A phenylalanine on a strand of the target, an FHA domain-containing protein from Gammaproteobacteria, holds its ring out toward a 121-residue nanobody. Every binding outcome here is a prediction, drawn from complexes that are themselves computed rather than measured.

Target: MAEGSLCPILELRCQGKVLGRYSLEPFHSLSIGRDPGNPIVVNDPAISRHHAEIFTLSTQRRDVVIKDLGSTNGTRVRGQRIERQILEIGDVIQLGSHELVLVRS

Starting nanobody: EVQLVESGGGLVQPGGSLRLSCAASGSISSIILSAWYRQAPGKGRELVAGIFKDGIIGYADSVKGRFTISRDNAKNTLYLQMNSLRPEDTAVYYCAFLITYRGSGRQRKYWGQGTLVTVSS

Numbering runs sequentially along each chain, not by an antibody scheme. The ring is target Phe27, with Phe55 and Leu57 extending the nonpolar surface. Nearby, target Lys67 and Arg84 form salt bridges with binder Asp54. Each trial modifies the template, meaning the best design so far.

## Trial 1

The binder takes Ile56Phe, Phe97Ser and Lys109Ser. In CDR2, Ile56 rests on target Arg84. In CDR3, Phe97 grazes target Phe27, while Lys109 lies against Phe27 and His28 and hydrogen-bonds to the Pro26 backbone.

The resulting binder is predicted to be tighter than the template, and replaces it. Phe56 keeps Arg84, Ser97 still grazes Phe27, and Ser109 retains only Phe27. Binder Asp54 loses its packing on Lys67. An aromatic face may suit arginine's flat end, but no single substitution can take the credit.

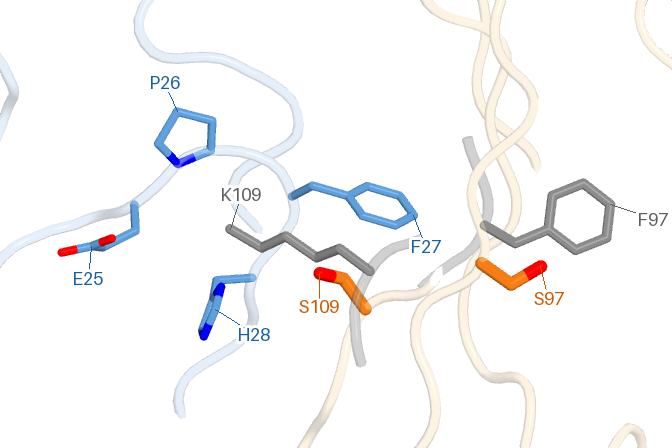
Lys109Ser and Phe97Ser beside target Pro26, Phe27 and His28, with old side chains gray, new ones orange and target residues blue. Each close-up shows one of several predicted models, with close polar atoms joined by dashes; some don't hold up in repeat predictions, and the text doesn't count them.

## Trial 2

Leu33Asn changes a CDR1 residue that sits against target Phe27.

In the model, this mutant looks like a large step backward. No reliable docking emerges, probably because a polar amide is costly to bury against an aromatic ring.

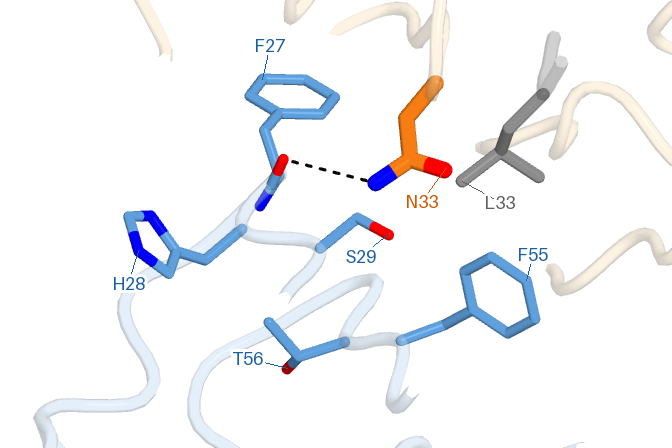
Leu33Asn with target Phe27 and Phe55.

## Trial 3

Consider Leu98Phe in CDR3, where the leucine contacts target Phe27 and His28.

Relative to the template, predicted affinity is sharply lowered. The binder finds no convincing position. Both residues are hydrophobic, so the larger, rigid ring may simply be harder to fit.

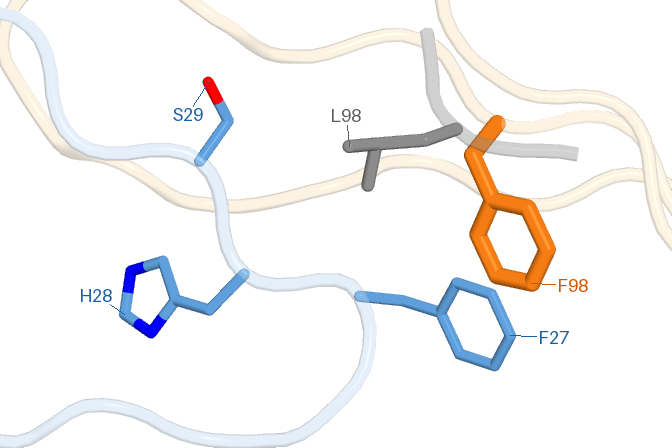
Leu98Phe with target Phe27, His28 and Ser29.

## Trial 4

Leu33Ile swaps the CDR1 leucine on target Phe27 for its isomer.

For this variant we'd expect stronger binding than the template's, so it is carried forward. Ile33 reaches target Phe55 and Leu57 as well as Phe27. Branching nearer the backbone seems to fit this patch while keeping it nonpolar.

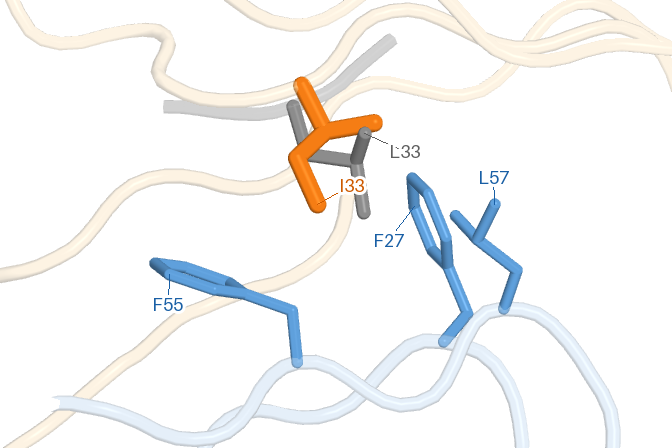
Leu33Ile with target Phe27, Phe55 and Leu57.

## Trial 5

CDR3 receives Ala96Val, Thr100Ser and Gly105Asp. Ala96 touches target Phe27, Thr100 lies on Glu53, and Gly105 skims Ser31, Gly37 and Pro39.

Once these are introduced, the modeled binder becomes much weaker, and its placement is uncertain. Valine might crowd Phe27, or aspartate might disturb the loop, but the causes cannot be separated.

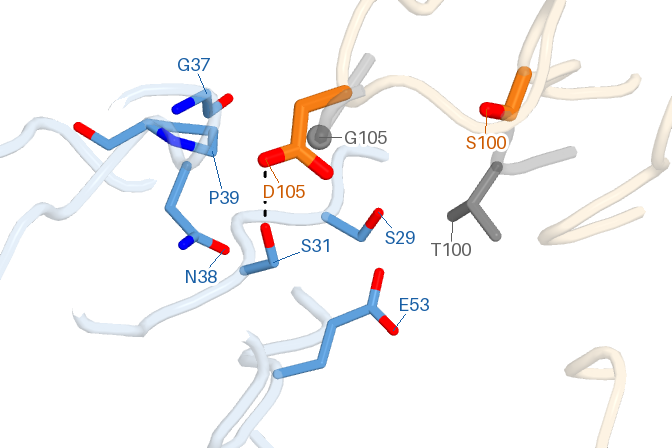
Gly105Asp and Thr100Ser with target Ser31, Gly37, Pro39 and Glu53.

## Trial 6

Next come Ile33Gln and Ala35Gly in CDR1. Ile33 spans target Phe27, Phe55 and Leu57, and Ala35 touches Phe27.

This binder is computed to bind far more weakly than the template, with no dependable complex. An amide at 33 echoes trial 2, though removing the methyl at 35 may also matter.

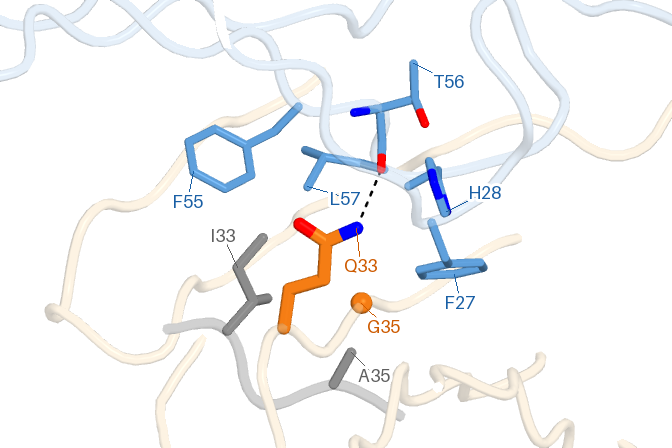
Ile33Gln and Ala35Gly with target Phe27, Phe55 and Leu57.

## Trial 7

Thr100Pro and Gly105Asn alter the CDR3 residues that rest on target Glu53 and brush the loop around Gly37, respectively.

The pair gives a much looser predicted binder than the template. Asn105 meets Gly37 and hydrogen-bonds to its backbone, but Pro100 has no lasting contact. The nanobody shifts, separating its Phe52, Phe56 and Gln107 from target Val65, Ile86 and His28. Both substitutions restrict the backbone and may reshape the loop.

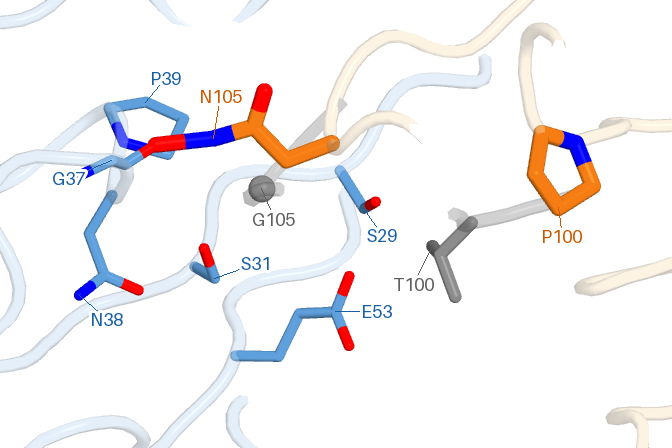
Gly105Asn and Thr100Pro with target Gly37, Pro39 and Glu53.

## Trial 8

Gly50Ala and Gly58Lys add side chains to CDR2, where neither glycine consistently touches the target.

As modeled, the mutant looks like an improvement, and becomes the template. Both new residues pack against target Leu57. Lys58 also reaches Ile86, hydrogen-bonds to the Arg62 backbone and forms a salt bridge with Asp63. Filling empty space and pairing charges plausibly outweigh binder Gln107's lost hydrogen bond to the Ser29 backbone, though each substitution's share is unknown.

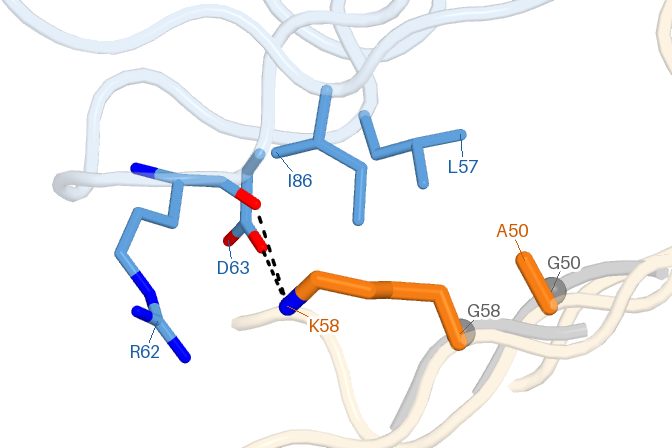
Gly58Lys and Gly50Ala with target Leu57, Arg62, Asp63 and Ile86.

## Trial 9

Take Phe52His, at a CDR2 ring covering target Phe55, Leu57, Val65 and Lys67.

Predicted affinity falls relative to the template. His52 keeps only Phe55, and binder Ile32 and Leu98 lose that residue, although Phe56 gains it and Gln107 regains Ser29. The smaller, more polar ring probably covers this greasy surface less well.

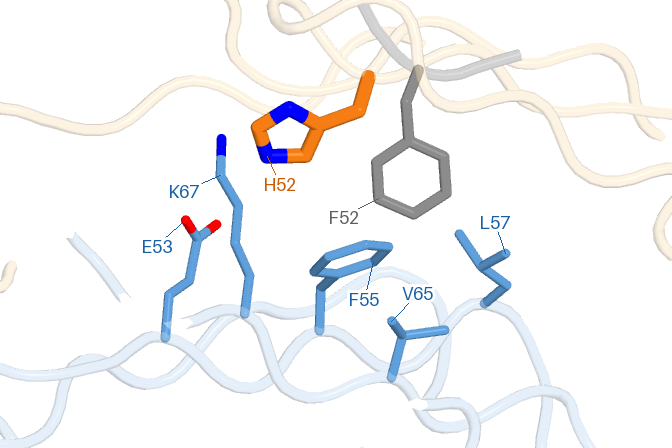
Phe52His with target Phe55, Leu57, Val65 and Lys67.

## Trial 10

Leu98Phe is now paired with Thr100Tyr. Leu98 contacts target Phe27, His28 and Phe55, and Thr100 contacts Glu53.

We'd expect this variant to bind more weakly than the template. Unlike in trial 3, it docks: Phe98 trades His28 for Leu57, and Tyr100 adds Leu69. Some other contacts form, but binder Ile33 and Ala35 leave Phe27, and Ala50 leaves Leu57. The added bulk seems to displace existing packing.

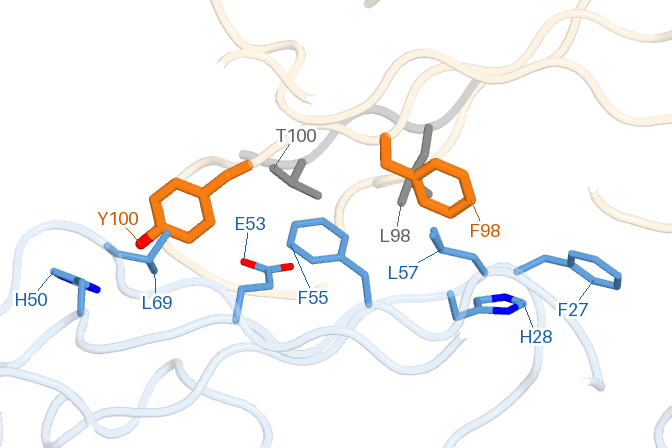
Leu98Phe and Thr100Tyr with target Phe27, Glu53, Phe55, Leu57 and Leu69.

## Trial 11

Gly103Leu enlarges a CDR3 residue that scarcely reaches target His50.

With it, the modeled binder becomes neither tighter nor weaker, and the template stays. Leu103 only brushes Asp35 and His50, apparently burying too little to matter.

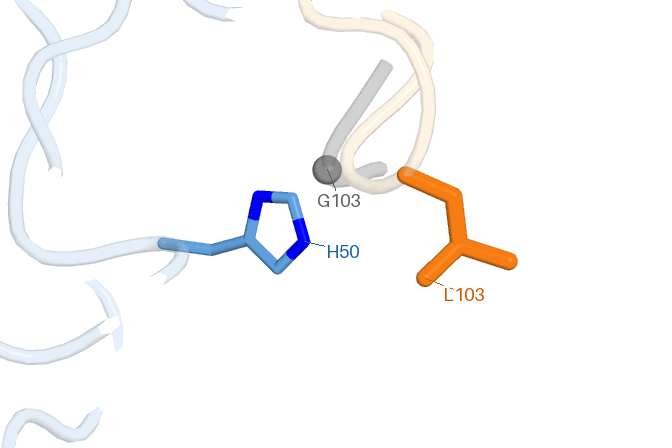
Gly103Leu with target His50.

## Trial 12

This trial combines Ala50Gly, Phe52Met and Ser104Tyr. Ala50 touches target Leu57, Phe52 covers Phe55, Leu57, Val65 and Lys67, and Ser104 in CDR3 skims Gly37.

The binder is predicted to bind more weakly than the template. Tyr104 gains His50, but Gly50 loses its hold and Met52 keeps only Phe55 and Val65. Binder Leu98 and Thr100 also slip off Phe55 and Glu53. Thinner packing around Leu57 is a plausible cause.

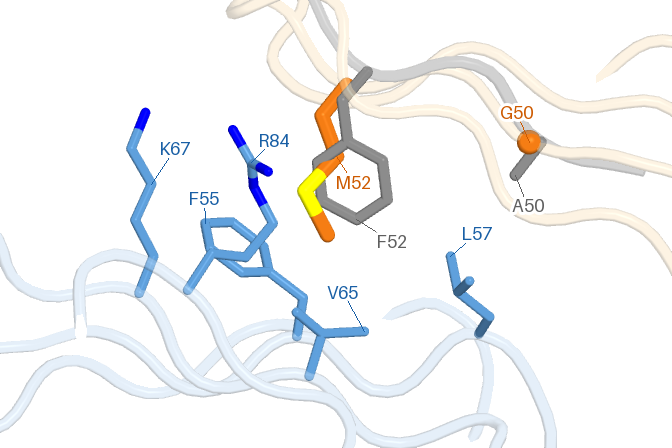
Phe52Met and Ala50Gly with target Phe55, Leu57, Val65 and Lys67.

## Trial 13

CDR3 takes Ser97Asn, Leu98Ile and Gly103Lys. Ser97 and Gly103 graze target Phe27 and His50, respectively, while Leu98 packs against Phe27, His28 and Phe55.

The computed result is a looser binder than the template. Asn97 remains marginal, Ile98 misses Phe55, and Lys103 makes no stable contact. Binder Phe56 and Thr100 lose Ile86 and Glu53. Branching at 98 may fit poorly, but it is not tested alone.

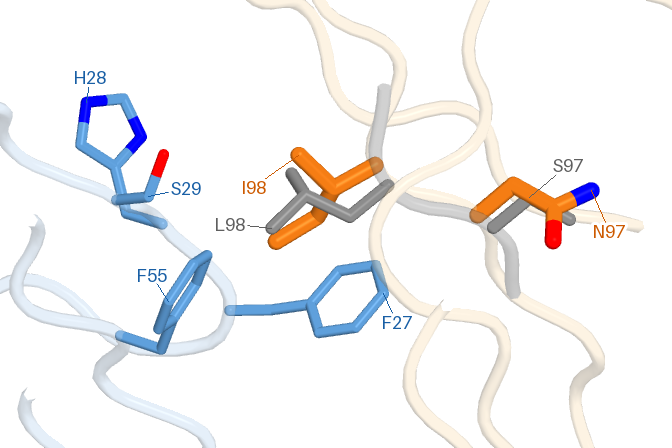
Leu98Ile and Ser97Asn with target Phe27, His28 and Phe55.

## Trial 14

Phe56Gln replaces the CDR2 ring lying across target Val65, Arg84 and Ile86.

The prediction makes this a major step backward. Gln56 disengages and the nanobody moves, with Ile32 and Phe52 losing target Phe55 and Ile33 losing Leu57, although Ser109 gains a hydrogen bond to the Phe27 backbone. Nonpolar bulk at 56 appears to steady the whole interface.

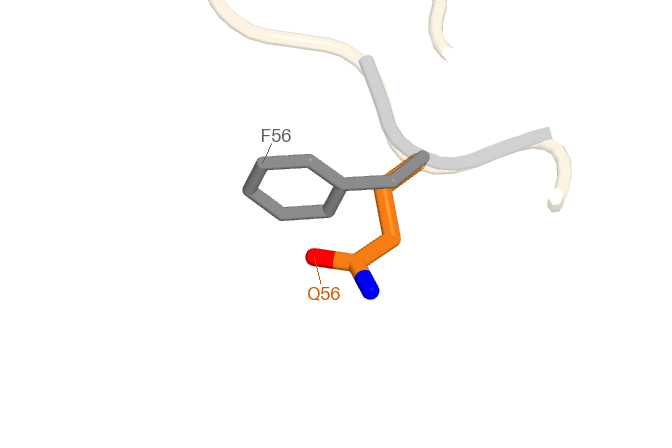
Phe56Gln, with the old binder laid onto the new pose and no target residue near enough to draw.

## Trial 15

Consider Ser97Phe, which restores the starting residue where serine grazes target Phe27.

Predicted affinity is neither raised nor lowered, so the template is kept. Phe97 is just as peripheral. Binder Gln107 gains hydrogen bonds to Ser29, while Phe56, Leu98 and Thr100 each give up some packing. Position 97 probably contributed little in trial 1.

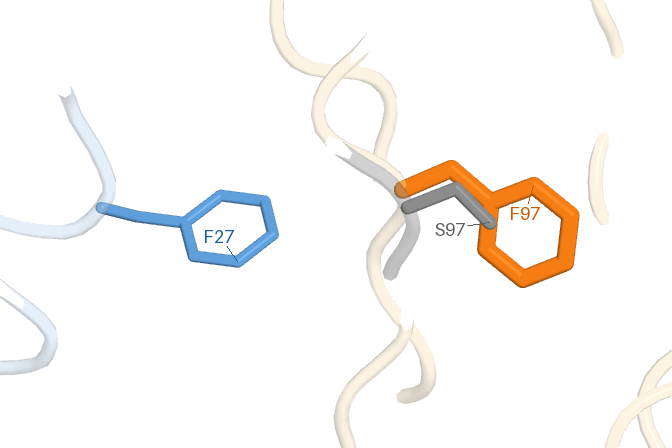
Ser97Phe with target Phe27.

## Trial 16

Ser97Lys and Ser109Arg put positive charges at CDR3 positions that skim and pack against target Phe27, respectively.

We'd expect binding on par with the template's, which stays in place. Lys97 remains peripheral. Arg109 keeps Phe27, forms a salt bridge with Glu25 and hydrogen-bonds to the Pro26 backbone, while other contacts change as in trial 15. These polar bonds may only repay the cost of displacing water.

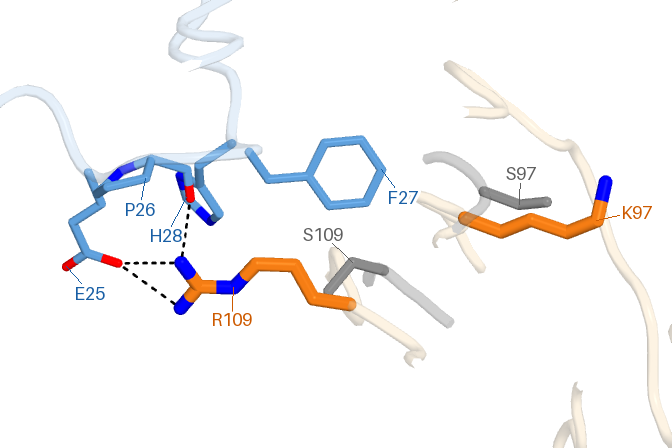
Ser109Arg and Ser97Lys with target Glu25, Pro26 and Phe27.

## Trial 17

Ile32Leu changes a CDR1 residue resting on target Phe55.

Once it is introduced, the binder is modeled as neither tighter nor weaker, and the template stands. Leu32 keeps Phe55, so either isomer seems to serve. Binder Gln107 gains hydrogen bonds to Ser29, while Leu98 and Thr100 lose Phe55 and Glu53.

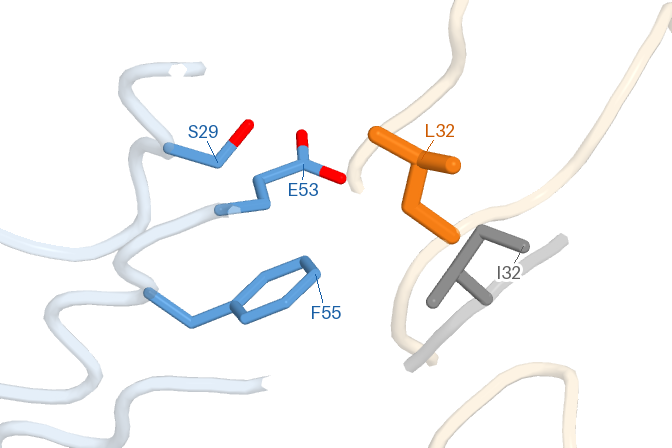
Ile32Leu with target Ser29, Glu53 and Phe55.

## Trial 18

Ser97Gly and Gly103Ala alter CDR3 residues in glancing contact with target Phe27 and His50, respectively.

This binder is predicted to bind about as strongly as the template, and is not adopted. Gly97 still skims Phe27, and Ala103 brushes Asp35 and His50, consistent with both lying at the rim.

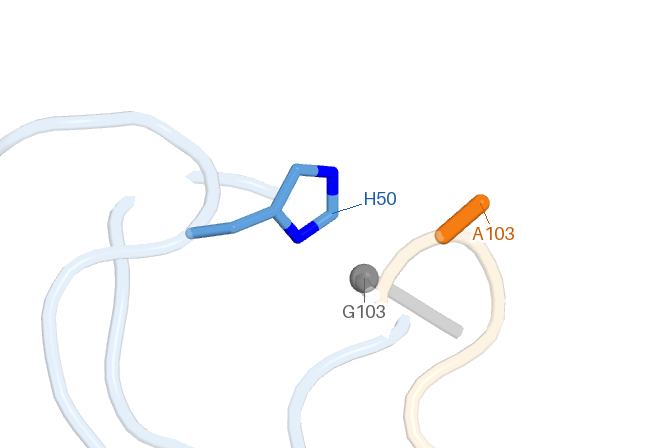
Gly103Ala with target His50.

## The final design

The best design is the template from trial 8, carrying Leu33Ile, Gly50Ala, Ile56Phe, Gly58Lys, Phe97Ser and Lys109Ser. It is predicted to bind far better than the start, through a confidently modeled interface.

Final nanobody: EVQLVESGGGLVQPGGSLRLSCAASGSISSIIISAWYRQAPGKGRELVAAIFKDGFIKYADSVKGRFTISRDNAKNTLYLQMNSLRPEDTAVYYCASLITYRGSGRQRSYWGQGTLVTVSS

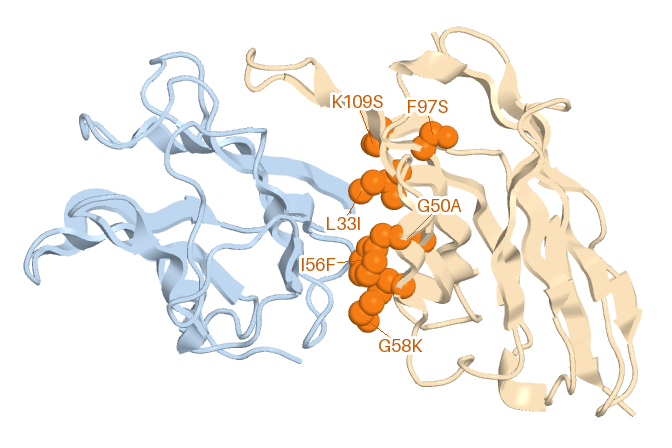
The whole final complex, with the target pale blue, the binder pale orange and side chains that differ from the start as orange spheres.

## What the target wants

The predictions favor closely fitted nonpolar packing over target Phe27, Phe55 and Leu57. On the binder, that means isoleucine at 33, leucine at 98, phenylalanine at 52, and either isoleucine or leucine at 32. Alanines at 35, 50 and 96 complete the fit, though they are varied only in combination. Framework Tyr37, Leu47 and Trp111 also pack here but go untested.

Beside this patch, the models favor phenylalanine at 56 over target Val65, Arg84 and Ile86. The best design flanks it with complementary charges: Asp54 for target Lys67 and Arg84, and Lys58 for target Asp63. Binder positions 97, 103 and 109 appear more forgiving.

The predictions disfavor polar side chains at 33, 52 and 56, a larger ring at 98, and changing Thr100 and Gly105 together. New contacts at the rim bring no predicted gain when they cost packing at the center.